Q: What surface of the target does this binder cover?

A: The target is a bacterial VOC domain-containing protein, and the binder, a nanobody, lies along one of its strands and reaches the following loop and helix. All structures and outcomes here are model predictions, untested by experiment.

Q: These are the starting sequences, numbered sequentially rather than by an antibody scheme.

Target: MLKEMHHTGLSVSDMERSIELYRDILGMEVEWDATVEGIPEFGTIIGLPGVRERIVMLRLNNCRIELFQFYKPKGKKLNRRQCDLGYMHVAFLVDELDEICRKLTEKGIEFYSKAEDLGVFKVIFFKGFDGETIELMLPLMKKR

Binder: EVQLVESGGGLVQAGGSLRLSCVASGITPVLLGMAWYRQPPGNERDWVATIVGENNNAADSVKGRFTVSRDNAKNTLYLQMNSLEPEDTATYYCWDFMRDIWGQGTLVTVSS

Predicted structure:
């Protein structure tokens, strides 16, 4: 029986740059940061024998992103479109959109479009530094 | 069941050093992944440093000053804290993050 979603895993090329994005811009907190080498169980469970990696668990309230930087084997950056099979995106609720998008733009983040009003939410998608897609969702509420 | 007990906290002058210990008892586990956390007065717990196998990772605020080590024969994790600053004042916790087991903490006070 599944209980809850614990985290999403992302493979990244440069851990420090990804921490800047998720911790410093998006406001997540480092829960732990570990380097793994010479521990066969870690490679076995992900199907990569002999892995050498850094793993950083980031947390925001009820959700986690687990960042992996693989030193051995090294991953390749893939050109993924949103229609390509597999993962599409991870989404966050936000309480404002303008300032966070300015900060993302200042750091060279590529957006797929301008933010769009879809009724219940204003939504924008962006491409992280390694091509991972992130959605920001601003609830559209009238004054009550 | 594994139990974690920290010790070695106390009052130390700024610029000084202190070595914290975290002793694991109960079932004699391989201490695969361990971390140090700290909780400054009135603040949330912050990650300080991690050891997995032989590899140390430390938060930017303590990198170069704090070092984690272990003595597997004694089931003991150490945090060597050098060049202490008043901002390092906190309760320090060891955490087995593979088993999600915390120690009770040990208080470190750094005076200016």
């Amino acid at each position: 029986m599944l209980k809850e979603m614990h985290h999403t895993g992302l493979s990244v090329s440069d851990m420090e740059r990804s921490i800047e994005l998720y911790r410093d811009i998006l406001g997540m907190e480092v829960e732990w940061d570990a380097t793994v080498e010479g521990i066969p169980e870690f490679g076995t469970i992900i199907g990569l024998p002999g892995v050498r990696e850094r793993i950083v668990m980031l947390r925001l309230n009820n959700c986690r992103i687990e960042l992996f930087q693989f030193y051995k084997p090294k991953g390749k950056k893939l050109n993924r479109r949103q229609c390509d099979l597999g993962y599409m995106h991870v989404a966050f609720l936000v309480d404002e959109l303008d300032e966070i998008c300015r900060k993302l733009t200042e750091k060279g983040i590529e957006f797929y479009s301008k933010a769009e009003d879809l009724g219940v939410f204003k939504v924008i998608f962006f491409k992280g530094f390694d091509g991972e897609t992130i959605e920001l969702m601003l609830p559209l509420m009238k004054k009550r | 069941e594994v139990q974690l007990v920290e010790s070695g906290g106390g009052l130390v002058q700024a610029g000084g050093s202190l070595r914290l210990s975290c002793v694991a008892s109960g079932i004699t586990p391989v201490l695969l992944g361990m971390a140090w956390y700290r909780q400054p007065p009135g603040n949330e717990r912050d990650w300080v440093a991690t050891i997995v196998g032989e590899n140390n990772n430390a938060a930017d605020s303590v990198k170069g000053r704090f070092t984690v080590s272990r003595d597997n024969a004694k089931n003991t994790l150490y945090l060597q804290m050098n060049s202490l600053e008043p901002e390092d004042t906190a309760t320090y916790y060891c955490w087995d993050f593979m088993r999600d087991i915390w120690g009770q903490g040990t208080l470190v006070t750094v005076s200016s």

Each mutant is compared with the incumbent, the best design so far. What is the verdict on the binder edit Asn57Ala?

A: Very unfavourable; predicted binding falls sharply. Asn57, in CDR2, hydrogen-bonds to the target's Asp33 and Thr35 and packs against Asp33 and Ala34. The mutant has no reliable docked position, probably because alanine's methyl cannot make those bonds.

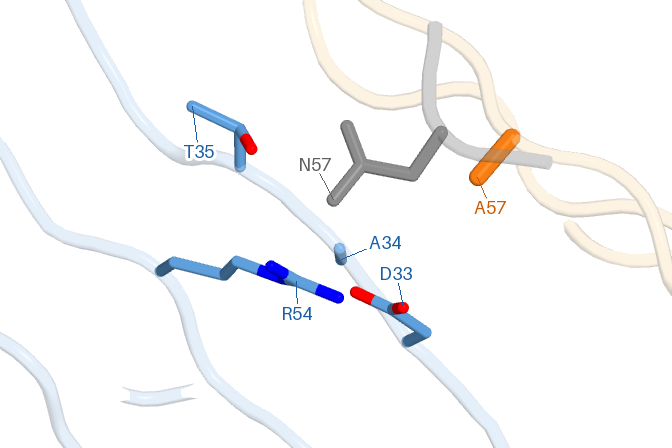
Asn57Ala near the target's Asp33, Ala34 and Thr35, with the old side chain gray, the new one orange and target residues blue. Dashes in these pictures mark polar contacts in a single prediction; only those that persist from model to model count as bonds in the text.

Q: Would I regret ordering Gly53Pro?

A: Probably; predicted binding gets much worse. Gly53 in CDR2 only grazes the target's Ile39, yet the proline mutant finds no convincing placement. So small a contact hardly explains that; the loop may need a backbone shape that proline forbids.

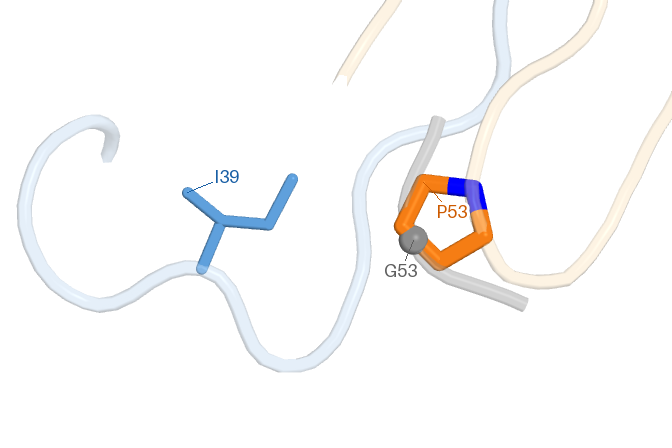
Gly53Pro beside the target's Ile39.

Q: Does Val52Asn with Asn57Tyr weaken or strengthen the grip?

A: It is predicted to weaken it greatly. Val52 in CDR2 brushes the target's Ala34, Thr35, Val36 and Ile39, a mostly nonpolar patch that may not suit an amide. Tyrosine meanwhile replaces the compact, hydrogen-bonding Asn57. No dependable pose emerges, and either edit could be responsible.

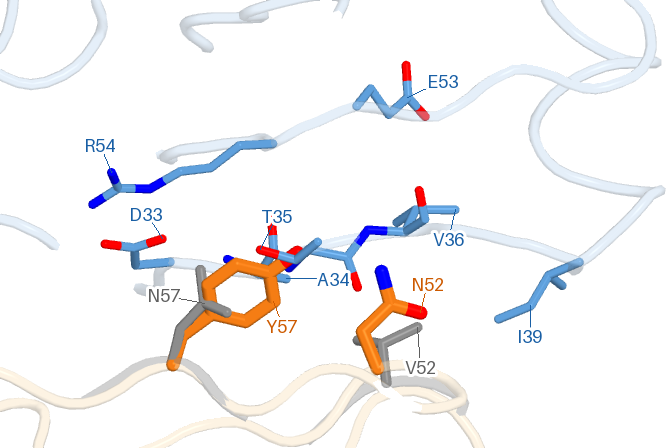
Val52Asn and Asn57Tyr laid onto the incumbent's pose, near the target's Asp33 to Val36 and Ile39.

Q: Is Leu32Ala with Asn55Pro a gain-of-affinity pair?

A: No, it reduces predicted affinity. Leu32 in CDR1 lightly touches the target's Ile39, and Asn55 in CDR2 rests on its Thr35. The mutant's placement is uncertain. Alanine shortens the reach and proline constrains the backbone, but their effects cannot be separated.

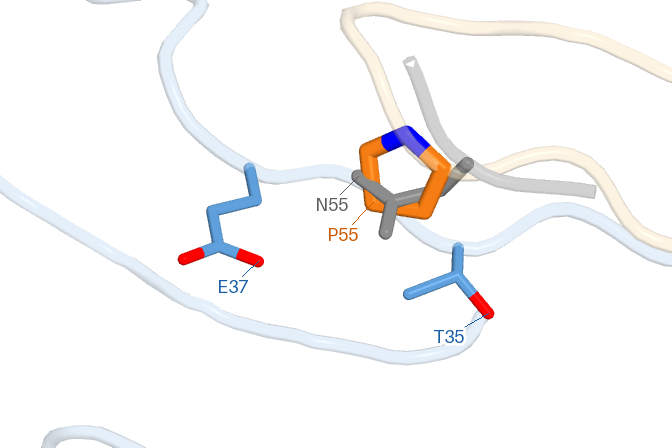
Asn55Pro near the target's Thr35 and Glu37.

Q: Is Asn57Asp a stronger or weaker binder than the incumbent?

A: Much weaker, as modelled, with no trustworthy pose. Aspartate keeps asparagine's shape but loses its hydrogen-bond donor and brings a negative charge beside the target's Asp33. That suggests the right size is not enough here.

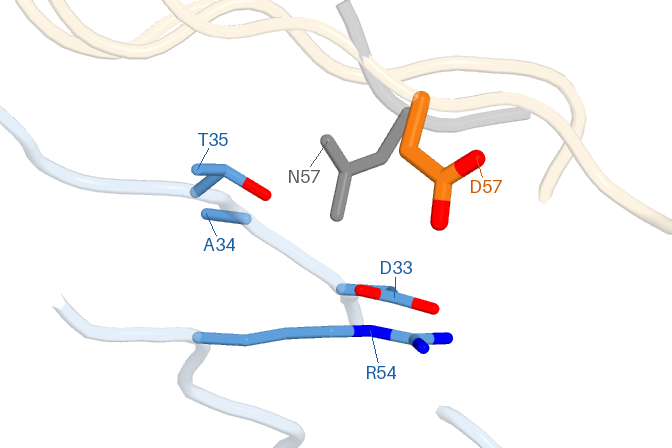
Asn57Asp laid onto the incumbent's pose, by the target's Asp33, Ala34 and Thr35.

Q: Weaker or stronger: the binder with Val52Leu?

A: Stronger in the prediction, and it becomes the incumbent. Where valine only skimmed the surface, leucine packs against the target's Ala34, Ile39 and Phe42. Its extra carbon seems to fill this hydrophobic patch better. The binder's Asn57 also gains a hydrogen bond to the backbone of target Thr35.

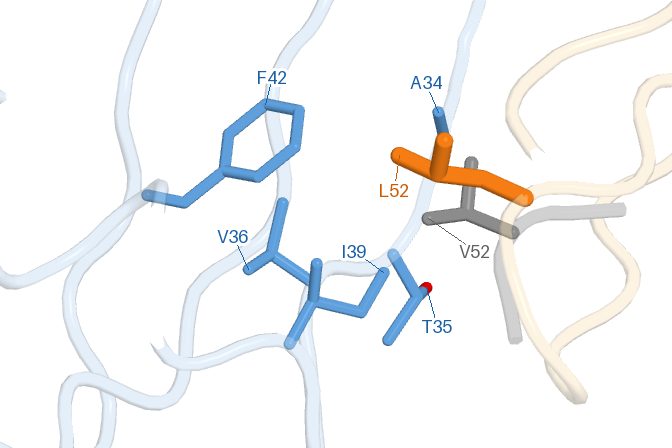
Val52Leu among the target's Ala34, Val36, Ile39 and Phe42.

Q: What verdict would you give Thr50Tyr with Asn57Gly?

A: Very unfavourable; computed binding drops steeply. Thr50 in CDR2 hydrogen-bonds to the backbone of the target's Asp33 and packs on Asp33 and Ala34. Tyrosine may crowd that strand, while glycine removes Asn57's side-chain bonds to it. The mutant does not dock convincingly, and the cause could be either edit.

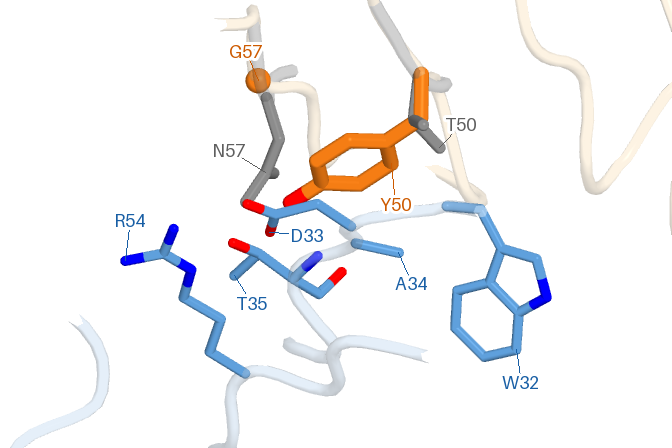
Thr50Tyr and Asn57Gly laid onto the incumbent's pose, along the target's Trp32 to Thr35.

Q: Is Leu52Thr something I'd regret ordering?

A: Probably; binding is expected to be far worse. Leucine's packing on the target's Ala34, Ile39 and Phe42 gives way to an unsettled pose. Threonine is shorter and carries a hydroxyl, so it likely offers both too little reach and too much polarity.

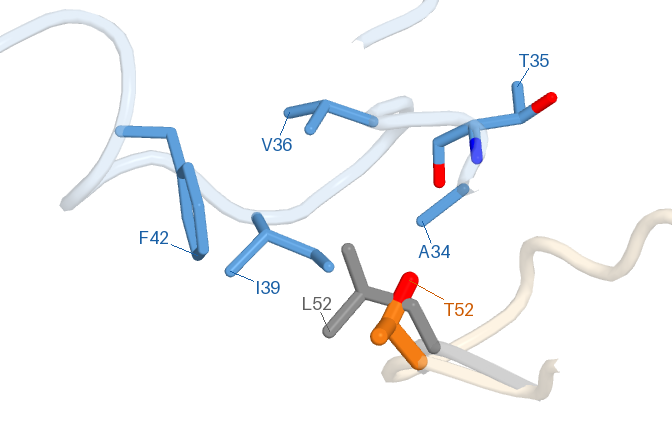
Leu52Thr laid onto the incumbent's pose, facing the target's Ala34, Ile39 and Phe42.

Q: Does Leu52Trp with Phe97Leu loosen or tighten the grip?

A: It loosens the modelled grip severely, leaving no clear docking arrangement. Tryptophan may be too bulky for leucine's place by the target's Ile39 and Phe42. The other edit removes the CDR3 ring that packs on the target's Trp32, so bulk alone cannot be blamed.

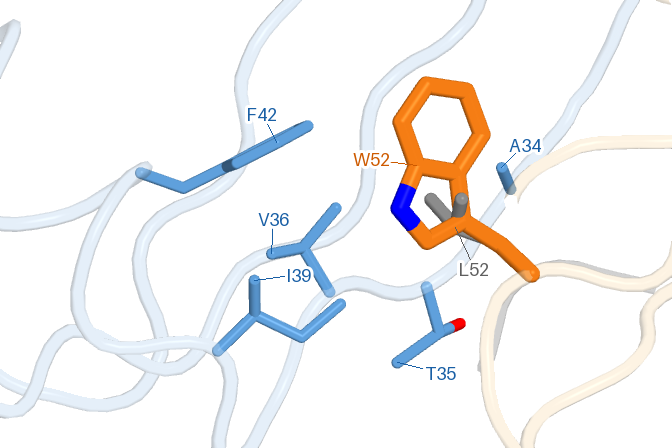
Leu52Trp by the target's Ala34, Ile39 and Phe42.

Q: Does Leu31Pro with Asn55Gln bring a gain of affinity?

A: Yes, predicted affinity improves, and both edits carry forward. Binder position 31, in CDR1, has no lasting target contact before or after. Asn55 packed on the target's Thr35 and hydrogen-bonded to its Glu37 backbone; the longer glutamine loses that bond but packs on both residues. That packing might help, or proline might steady CDR1.

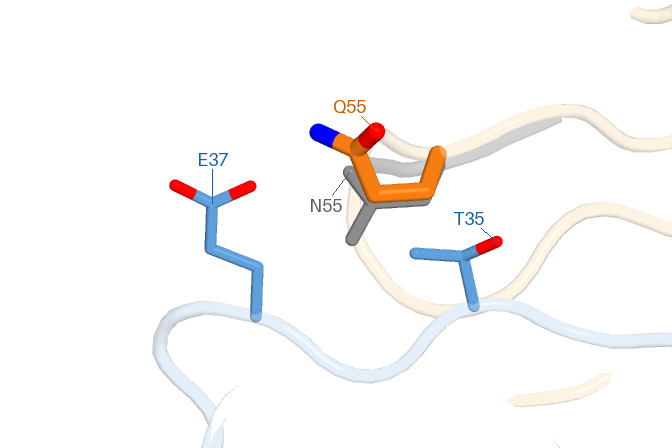
Asn55Gln against the target's Thr35 and Glu37.

Q: Is the Leu32Ile and Met98Asp mutant stronger or weaker than the incumbent?

A: Stronger, by prediction, so it takes over. Leu32 by now packs on the target's Ile39, and isoleucine does likewise. In CDR3, aspartate gives up methionine's contact with the target's Phe42.

Elsewhere, binder Glu44 gains a salt bridge to target Arg59, and binder Gln55 a hydrogen bond to target Glu37. The binder's Thr50 and Trp95 stop packing on the target's Asp33 and Glu31, respectively. These mixed shifts do not clearly explain the gain or assign it to either edit.

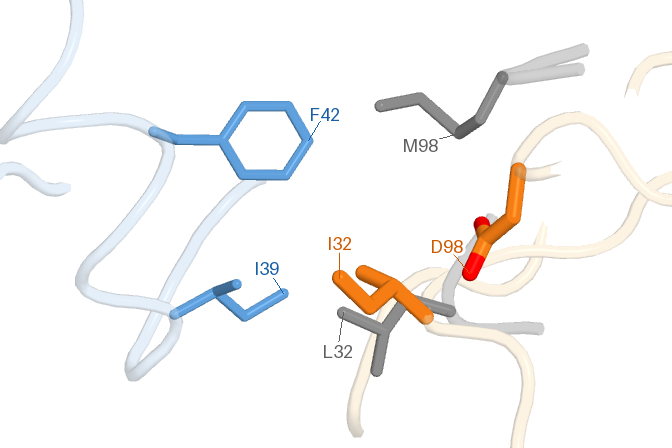
Leu32Ile and Met98Asp near the target's Ile39 and Phe42.

Q: Weaker or stronger with Leu52Arg?

A: Far weaker in the model. Leucine now sits against the target's Ala34, Val36, Ile39 and Phe42, whereas the arginine mutant has no credible pose. Burying a long, charged side chain among these nonpolar residues is presumably costly.

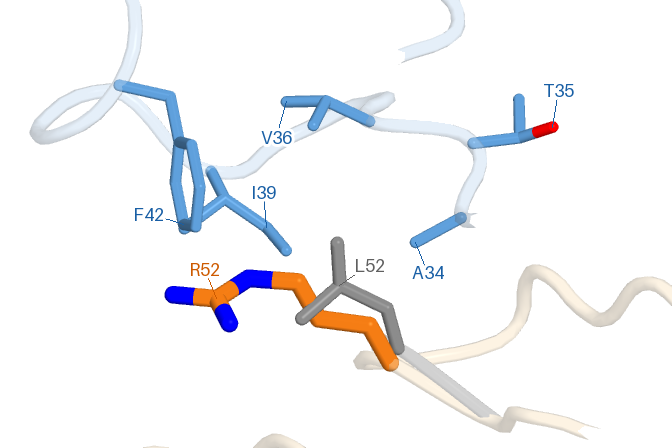
Leu52Arg laid onto the incumbent's pose, among the target's Ala34, Val36, Ile39 and Phe42.

Q: What is your verdict on Gly33Phe?

A: Favourable; predicted binding goes up, making this the incumbent. The binder's Gly33, in CDR1, had no consistent target contact. Phenylalanine packs on the target's Trp32 and Ala34, plausibly filling empty space with a nonpolar ring. The gain comes even though binder Glu44 loses its salt bridge and binder Lys63 approaches the like-charged target Arg54.

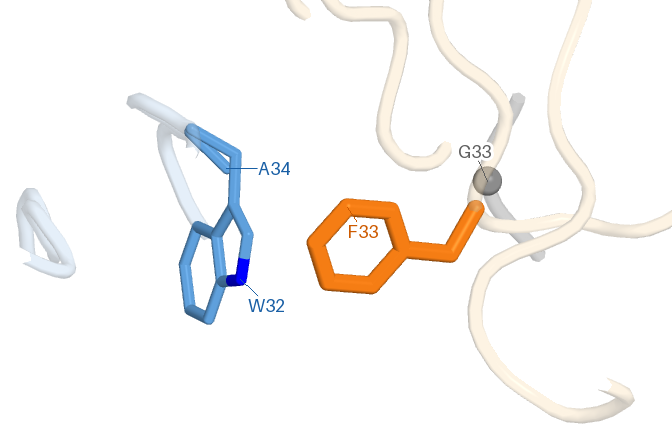
Gly33Phe against the target's Trp32 and Ala34.

Q: Would ordering Gln55Lys be a cause for regret?

A: Probably; computed binding gets much worse. Glutamine packs on the target's Thr35 and Glu37, and with lysine the binder's position becomes doubtful. One might expect lysine to pair with Glu37, so the contacts leave this unexplained. Repulsion from the target's nearby Arg52 is one possibility.

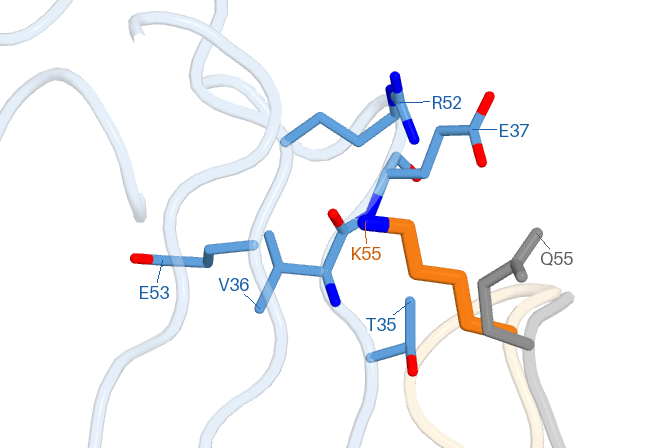
Gln55Lys laid onto the incumbent's pose, near the target's Thr35, Glu37 and Arg52.

Q: Do Asn57Ile and Phe97Tyr together weaken or strengthen the grip?

A: They weaken the predicted grip greatly, and no reliable complex forms in the model. Isoleucine cannot reproduce Asn57's hydrogen bonds to the target's Asp33 and Thr35. Tyrosine adds a hydroxyl to the ring that packed on the target's Trp32. Earlier single edits make position 57 the likelier cause, without clearing tyrosine.

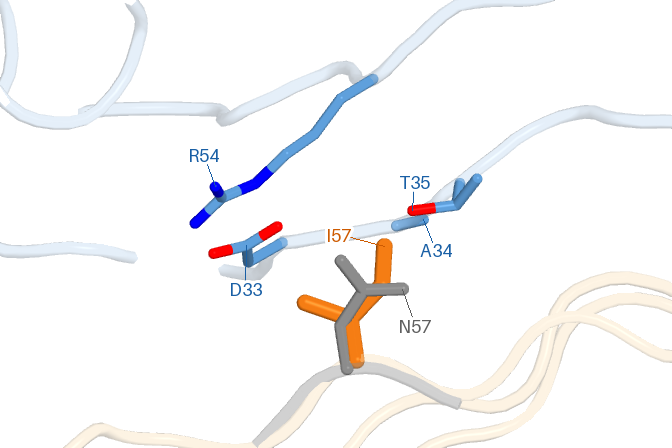
Asn57Ile laid onto the incumbent's pose, beside the target's Asp33, Ala34 and Thr35.

Q: Is Asn57Leu with Phe97Ser a gain-of-affinity combination?

A: No, predicted affinity falls a long way, and the pose is unresolved. Leucine approximates asparagine's size but cannot bond to the target's Asp33 and Thr35, while serine removes the ring against its Trp32. Both losses may contribute.

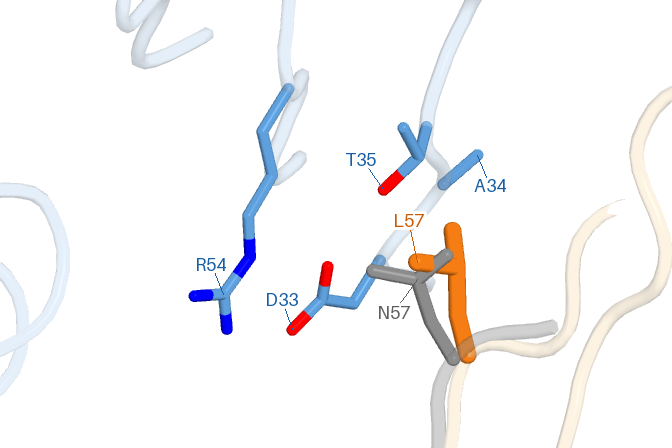
Asn57Leu laid onto the incumbent's pose, next to the target's Asp33, Ala34 and Thr35.

Q: Which design is best overall?

A: The one carrying Leu31Pro, Leu32Ile, Gly33Phe, Val52Leu, Asn55Gln and Met98Asp. It is predicted to bind far better than the start, with a confidently modelled interface.

Final binder: EVQLVESGGGLVQAGGSLRLSCVASGITPVPIFMAWYRQPPGNERDWVATILGEQNNAADSVKGRFTVSRDNAKNTLYLQMNSLEPEDTATYYCWDFDRDIWGQGTLVTVSS

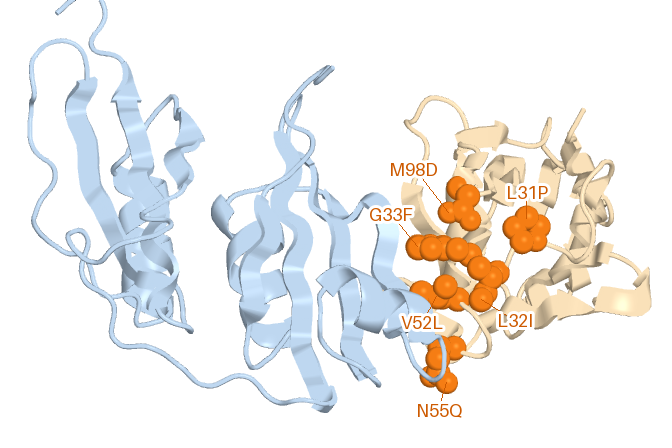
The whole final complex, with the target pale blue, the binder pale orange and side chains that differ from the start as orange spheres.

Q: What does this target want from a binder?

A: The predictions favour hydrogen bonds along its strand, with nonpolar packing alongside. Binder Asn57 supplies a small, neutral amide for the target's Asp33 and Thr35, and every mutant replacing it fares much worse. The binder's Thr50 and framework Tyr37 bond to the strand's backbone, while framework Trp47 covers target Val30 to Asp33.

For packing, they favour a medium-sized aliphatic side chain, leucine, at binder position 52, against the target's Ala34, Val36, Ile39 and Phe42. They also favour phenylalanine at binder position 33, joining Trp95 and Phe97 around the target's Trp32. Binder Ile32 on target Ile39, and binder Gln55 on target Thr35 and Glu37, fit too, though each arrived with another edit.

In the binder, the predictions argue against replacing Asn57, polar or charged residues at 52, proline at 53 and lysine at 55. Tryptophan at 52, tyrosine at 50, alanine at 32, proline at 55 and changes to Phe97 are suspect, but appear only in paired edits.